Designing a minibinder against a PqqD family protein

The target is a PqqD family protein of the HPr-rel-A system from Aromatoleum, or possibly one domain of it. Its site spans strands bearing Phe26 and Tyr33 to Leu36, a loop around Trp17, and a helical surface including Arg81 and Leu89. All structures and binding effects here come from computation, not laboratory measurement.

Target sequence: MTLSVLHGRAFVFSPQWRDEGVSVLFDSNSGDYWLLSPLAREIVRHATEAGPADASAMIRHVGTQAVVLDGVDSGEATIRRVIDELVQLSILAHT

The 66-residue starting binder, which is the first running best: DEEEEEAEEIVEEIEELIAELRRDGELEDLRRGGIIRAVRARRRGRSWAEIFSLIMEFLEEAIRRR

Modelled complex:
């Protein structure tokens, strides 16, 4: 199963709020924006930079970058939930 | 300036959302759990490219002041 940024999105990220690491994802084509956790931000960044990627490979890659997820017990299960949420929000798409 | 006003409105919405989440303790939960909050700007027919630059400038300023 391959994941990619939804076709037609032109994403840009705000700076992260210092203590919480939260940031805004803004789509300059639609005017939509979302408030992202550090984990969600890294997932979208990876998908944007790497292009279409296998979901398992993405989970492994993001999990190795999980330094921003201090305090998270399970990286994989949480990453899968966030990916599913990003797909539901039409930020990412299965291809 | 219509673009500047719209950009300021969006930034104010984002700042208020952040403040509300901080008061409720949800920002810490968001950081830990990876929760996504969706907020949408619904103004039809606008060129968002012009407004986007203003939004980012205002957000950078607001974040630096915190």
């Amino acid at each position: 199963m391959t994941l990619s940024v939804l076709h037609g999105r032109a994403f840009v990220f705000s700076p992260q709020w210092r203590d919480e690491g939260v940031s805004v994802l803004f789509d300059s084509n639609s005017g939509d924006y979302w408030l992202l956790s550090p984990l969600a931000r890294e997932i979208v960044r990876h998908a944007t930079e790497a292009g279409p990627a296998d979901a398992s490979a993405m989970i492994r890659h993001v999990g190795t970058q999980a330094v921003v997820l201090d305090g998270v017990d399970s990286g994989e299960a949480t990453i899968r939930r966030v990916i599913d949420e990003l797909v539901q929000l039409s930020i990412l798409a299965h291809t | 300036d219509e673009e500047e006003e719209e950009a300021e409105e969006i930034v104010e919405e984002i700042e208020e959302l952040i403040a509300e989440l901080r008061r409720d303790g949800e920002l810490e939960d968001l950081r830990r759990g990876g929760i996504i909050r969706a907020v949408r700007a619904r103004r039809r027919g606008r060129s968002w490219a012009e407004i986007f630059s203003l939004i980012m400038e205002f957000l950078e300023e607001a974040i630096r002041r915190r």

Round 1. E13R replaces a binder glutamate hydrogen-bonded to target Tyr33, and L30I a leucine resting on target Val22 and Ser37. The variant's predicted binding parallels the running best. Ile30 keeps both partners, while Arg13 only grazes Tyr33, suggesting that the hydrogen bond is dispensable. Neither replacement is kept.

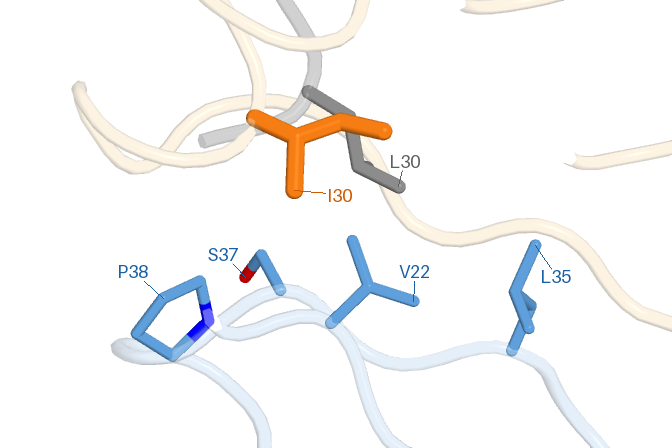
L30I near target Val22 and Ser37, with the old side chain gray, the new one orange and target residues blue. Throughout, dashed lines are the polar contacts of just the one model drawn; only those that persist from model to model count as bonds in the text.

Round 2. V39L changes a binder strand residue that lies against target Tyr33 and pairs with its backbone. Next to the running best, the variant is predicted to bind about equally well. Leucine retains both interactions and reaches nothing new. Valine stays.

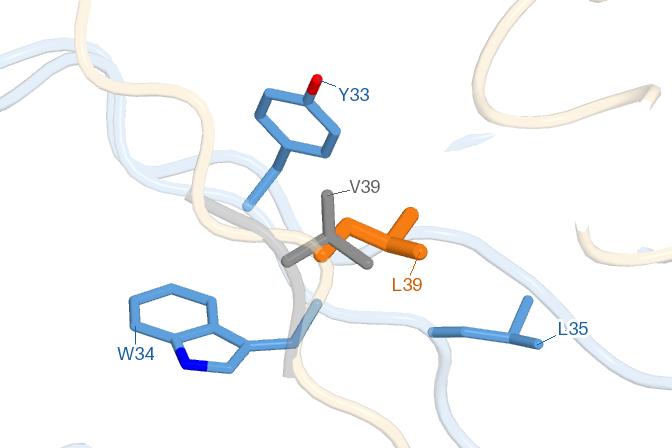
V39L beside target Tyr33, Trp34 and Leu35.

Round 3. R32Y replaces an arginine that brushes target Val72, and R40Q one salt-bridged to target Asp32. With both in the sequence, expected affinity is essentially unchanged, and neither is kept. Binder Tyr32 makes a backbone hydrogen bond to target Arg81, while Gln40 loses the salt bridge. The effects may be small or may cancel.

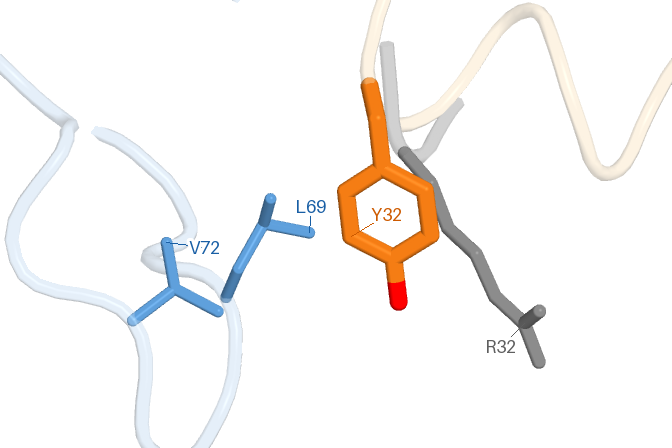
R32Y with target Leu69 and Val72.

Round 4. G33R adds a side chain in the binder's second helix, where glycine scarcely meets target Thr78 and Val82. Relative to the running best, it does not alter the modelled association and is set aside. Arg33 forms a backbone hydrogen bond with target Arg81, apparently worth little alone.

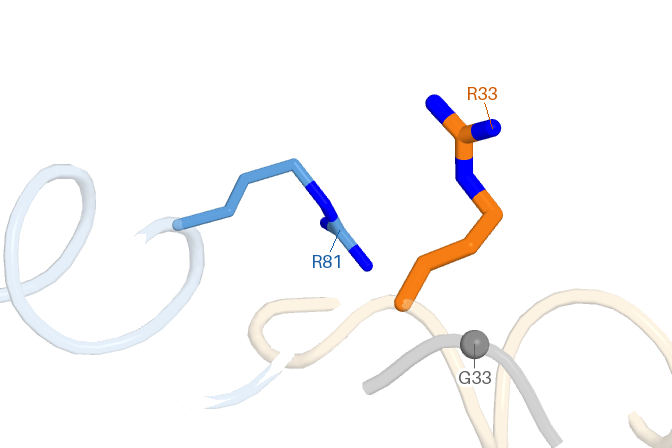
G33R next to target Arg81.

Round 5. A41E replaces an alanine against target Gly31, and M56L a methionine lying across target Val12, Phe13 and Ser14. Predicted binding is on a par with the running best, which stands. Glu41 only skims target Asp32, and Leu56 settles on Ser14 and Phe26, probably trading one hydrophobic contact for another.

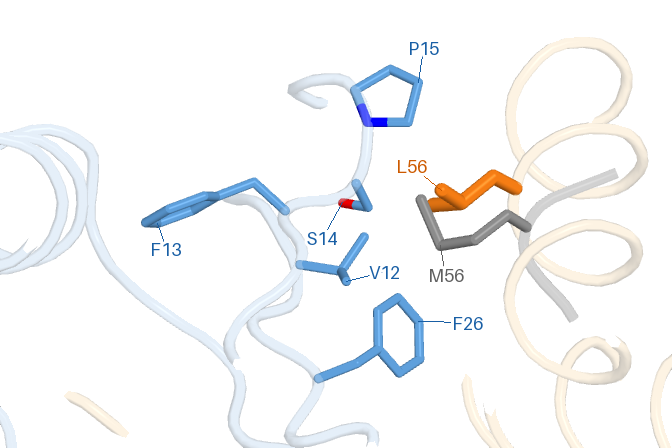
M56L among target Val12, Phe13, Ser14 and Phe26.

Round 6. I35L and R66Q change binder loop residues in faint contact with target Leu35 and Arg18, respectively. The variant is predicted to bind better and becomes the running best. Binder Leu35 now hydrogen-bonds through its backbone to target Ser37, while Gln66 rests on target Trp17 and bonds to the Arg18 backbone. Removing isoleucine's branch near the main chain may ease backbone pairing, and glutamine removes a positive charge near Arg18. Either could be responsible.

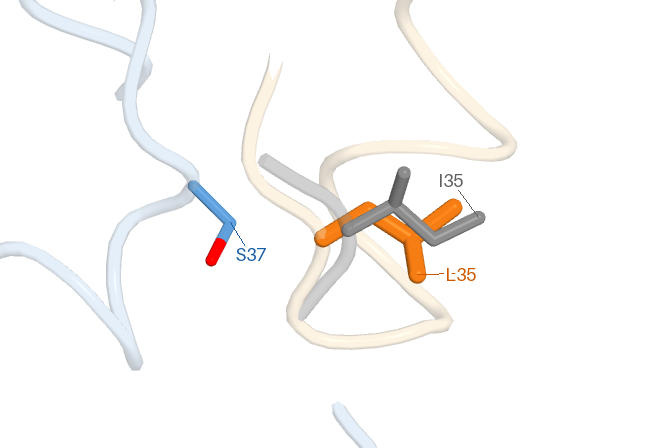
I35L beside target Ser37.

Round 7. G33R returns, at a glycine now backbone-bonded to target Arg81, together with R43I, at an arginine grazing target Ser30. Expected affinity stays about level, so both are dropped. Ile43 meets target Gly31, but Arg33 loses the Arg81 bond and binder Glu13 its bond to target Tyr33, possibly offsetting any gain.

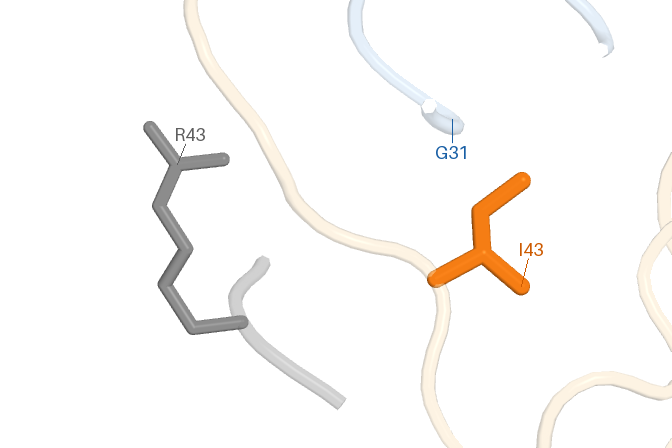
R43I near target Gly31, with the old binder laid onto the new pose.

Round 8. M56I replaces the third-helix methionine, which now touches target Val12, Phe13, Ser14 and Phe26. It strengthens the predicted association and joins the running best. Ile56 keeps only Val12 and Phe26, so added contact cannot explain the gain. A compact, less flexible side chain may suit this hydrophobic patch. Shape may matter too, since leucine showed no benefit alongside A41E.

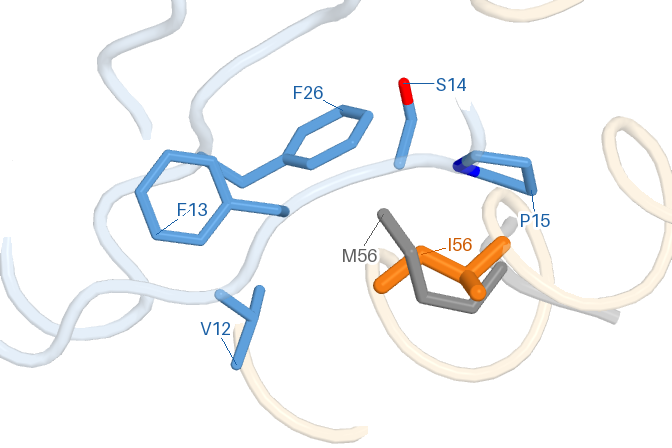
M56I with target Val12, Phe13, Ser14 and Phe26.

Round 9. G34E and L35T replace adjacent binder loop residues, both making backbone hydrogen bonds to target Ser37. The variant underperforms the running best in predicted binding and is discarded. Glu34 gains a salt bridge to target Arg81, but both residues lose their Ser37 bonds. The loop may need glycine's flexibility, or threonine may hinder pairing because it branches near the backbone, like the original isoleucine.

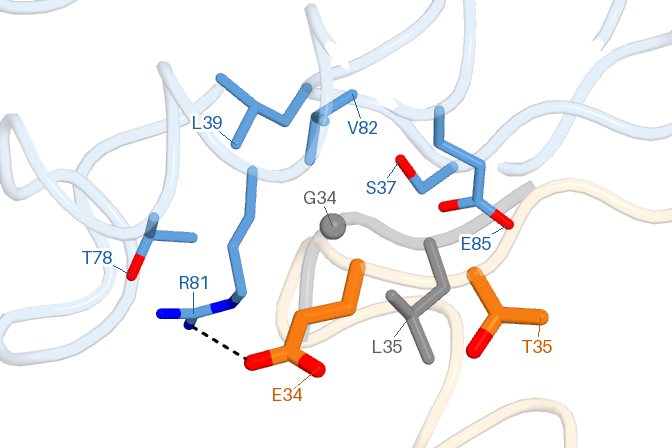
G34E and L35T near target Ser37, Arg81 and Glu85.

Round 10. L35R changes the leucine paired with target Ser37, and A41R the alanine on target Gly31. The variant is expected to bind about as well as the running best and is not adopted. Arg35 preserves the Ser37 bonds despite lying against the like-charged target Arg81, and Arg41 reaches target Tyr33. This suggests that backbone geometry matters more than hydrophobicity at binder position 35.

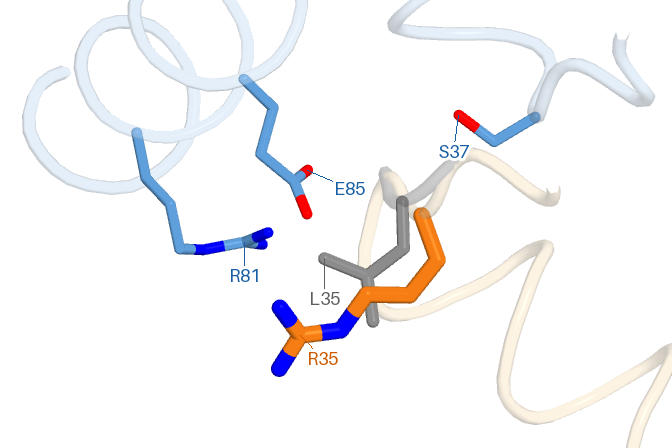
L35R with target Ser37, Arg81 and Glu85.

Round 11. V39L is tried on the updated binder, whose valine still pairs with and rests on target Tyr33. Predicted affinity is again effectively unchanged. Leucine now also reaches target Trp34, apparently to little effect, and valine remains.

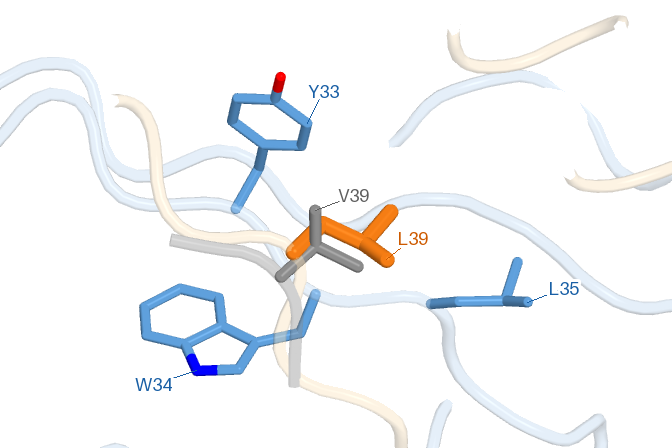
V39L against target Tyr33, Trp34 and Leu35.

Round 12. I36M replaces an isoleucine nestled among target Leu36, Ala40, Glu85, Leu86 and Leu89, and I63S one covering target Pro15 and Trp17. Together they weaken the modelled association and are dropped. Met36 keeps the same neighbours, whereas Ser63 merely brushes target Gln16. Lost hydrophobic cover is a likely cause, though methionine may also fit its pocket less well.

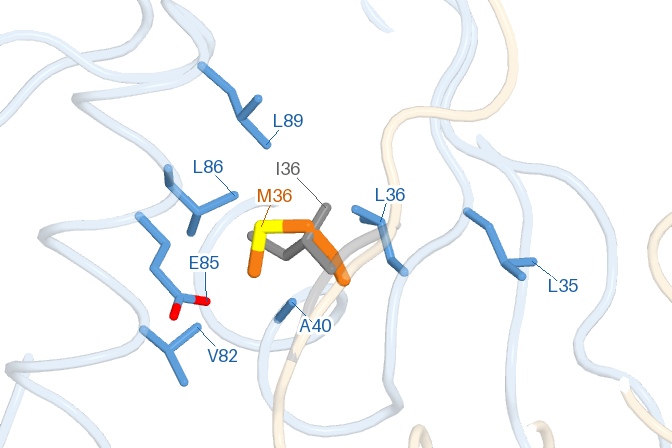
I36M among target Leu36, Ala40, Glu85, Leu86 and Leu89.

Round 13. I18V shortens a side chain touching target Trp17 and Leu35, and I55V one touching target Phe26. The variant outperforms the running best in predicted binding and takes its place. Both valines keep the same partners, so the contacts leave the gain unexplained. Smaller side chains might let the helices sit more comfortably.

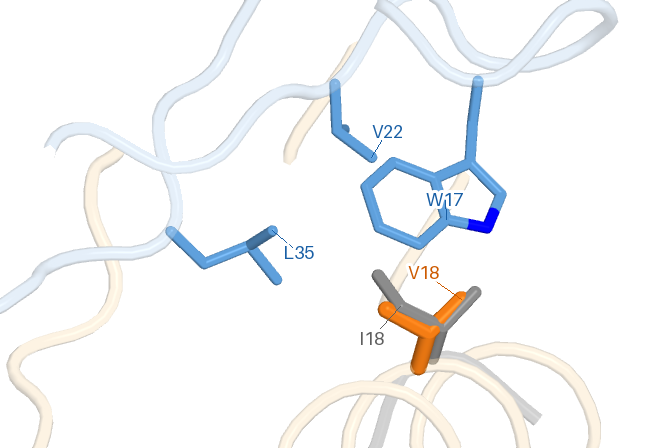
I18V beside target Trp17, Val22 and Leu35.

Round 14. I14L replaces an isoleucine touching target Trp17, Val24, Phe26 and Tyr33, and F52D a phenylalanine spread over target Phe26 to Ser28, Gly31 and Tyr33. The variant is predicted to bind equally well and is not kept. Leu14 retains Val24 and Tyr33, while Asp52 retains Phe26 and hydrogen-bonds to Ser28. That bond, and new pairing of binder Arg40 with target Tyr33, may make up for the lost packing.

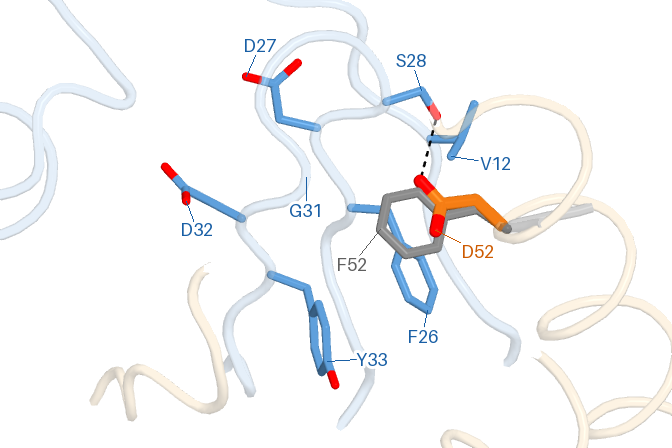
F52D near target Phe26, Ser28, Gly31 and Tyr33.

Round 15. I36A trims the isoleucine in the pocket formed by target Leu36, Leu86 and Leu89, and V39Q replaces the valine on target Tyr33. With both in place, expected affinity is far lower, and the variant is discarded. Ala36 hardly reaches Leu89, Gln39 finds no stable partner, and the binder shifts, losing a bond to target Ser37. These hydrophobic side chains probably anchor the strand, although their separate contributions are unknown.

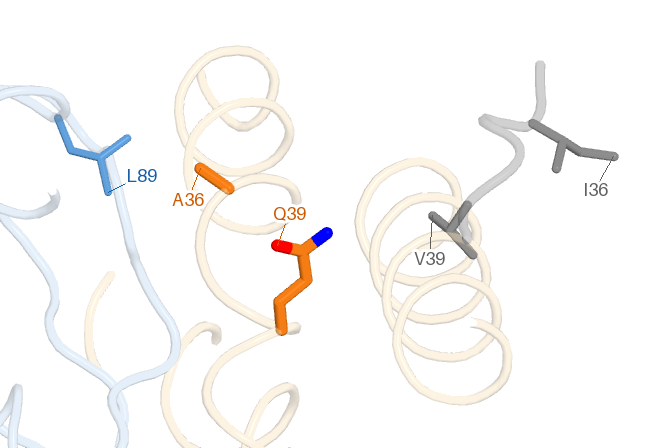
I36A and V39Q with target Leu89, the old binder laid onto the new pose.

Round 16. V39I enlarges the valine on target Tyr33, and W48K replaces a tryptophan against target Ser28 and Gly31. The pair leaves the modelled association much as it was and is not carried forward. Ile39 pairs with Tyr33 and extends to target Trp34 and Leu35. Lys48 still touches Gly31 and pairs with the Ser28 backbone, so an aromatic ring seems optional there.

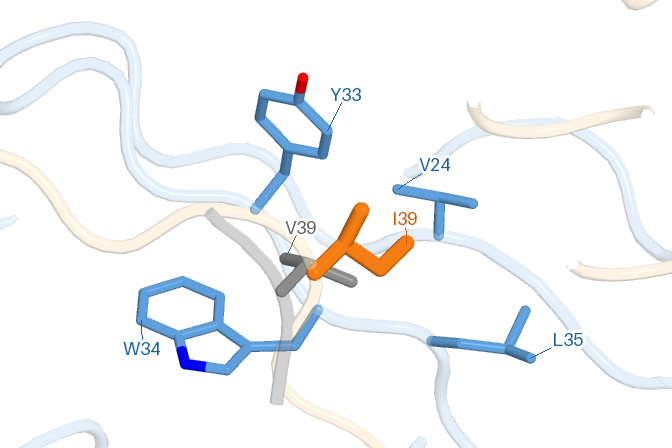
V39I among target Val24, Tyr33, Trp34 and Leu35.

Round 17. L30M, G33R, A38K and I51V are made together. In the binder, Leu30 rests on target Ser37, Gly33 grazes target Thr78, Ala38 skims target Trp34 and Leu89, and Ile51 has no lasting contact. Predicted binding surpasses the running best, and all four are kept. Met30 lies on target Leu35 and Leu36, Arg33 makes a backbone bond with target Arg81, and Lys38 rests on target Trp34 while salt-bridging target Asp32. Val51 stays clear of the target. Added packing and charge pairing plausibly help, but none can be credited alone, and G33R brought no earlier gain.

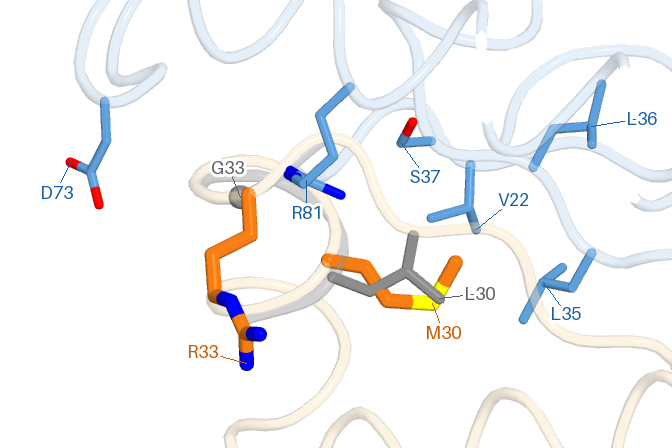
L30M and G33R near target Leu35, Leu36, Asp73 and Arg81.

The round 17 design is the overall best, with a confidently modelled interface and far better predicted binding than the start. It carries I18V, L30M, G33R, I35L, A38K, I51V, I55V, M56I and R66Q.

Final sequence: DEEEEEAEEIVEEIEELVAELRRDGELEDMRRRGLIRKVRARRRGRSWAEVFSLVIEFLEEAIRRQ

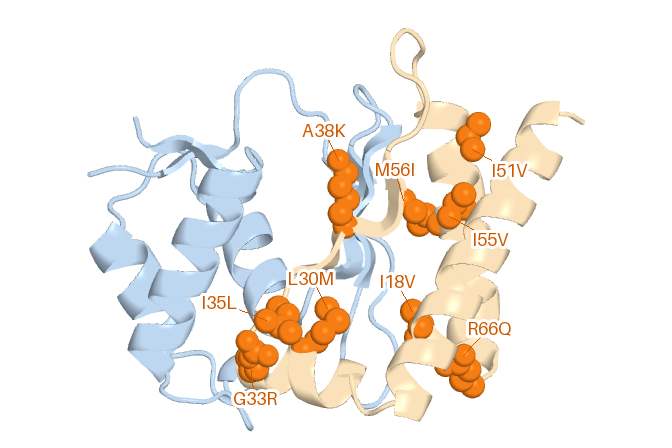
The final complex, with the target pale blue, the binder pale orange and side chains that differ from the start as orange spheres.

The predictions favor a binder strand paired along target Tyr33 to Ser37 and held by hydrophobic side chains. That means isoleucine at binder position 36, filling the pocket of target Leu36, Leu86 and Leu89, and valine, leucine or isoleucine at 39, over target Tyr33. In the preceding loop they favor Gly34 and a residue without a branch near the backbone at 35, preserving the bonds to target Ser37.

On the binder's helices, they favor compact aliphatic residues: Val18 against target Trp17 and Leu35, Val55 and Ile56 against target Phe26, and Ile63 over target Pro15 and Trp17. Binder Met30, Lys38 and Gln66 belong to improved combinations but were never tested singly, while positions 13, 40, 41, 48 and 52 appear tolerant. The predictions argue against small or polar side chains at the hydrophobic anchors, and against giving up backbone pairing for a salt bridge.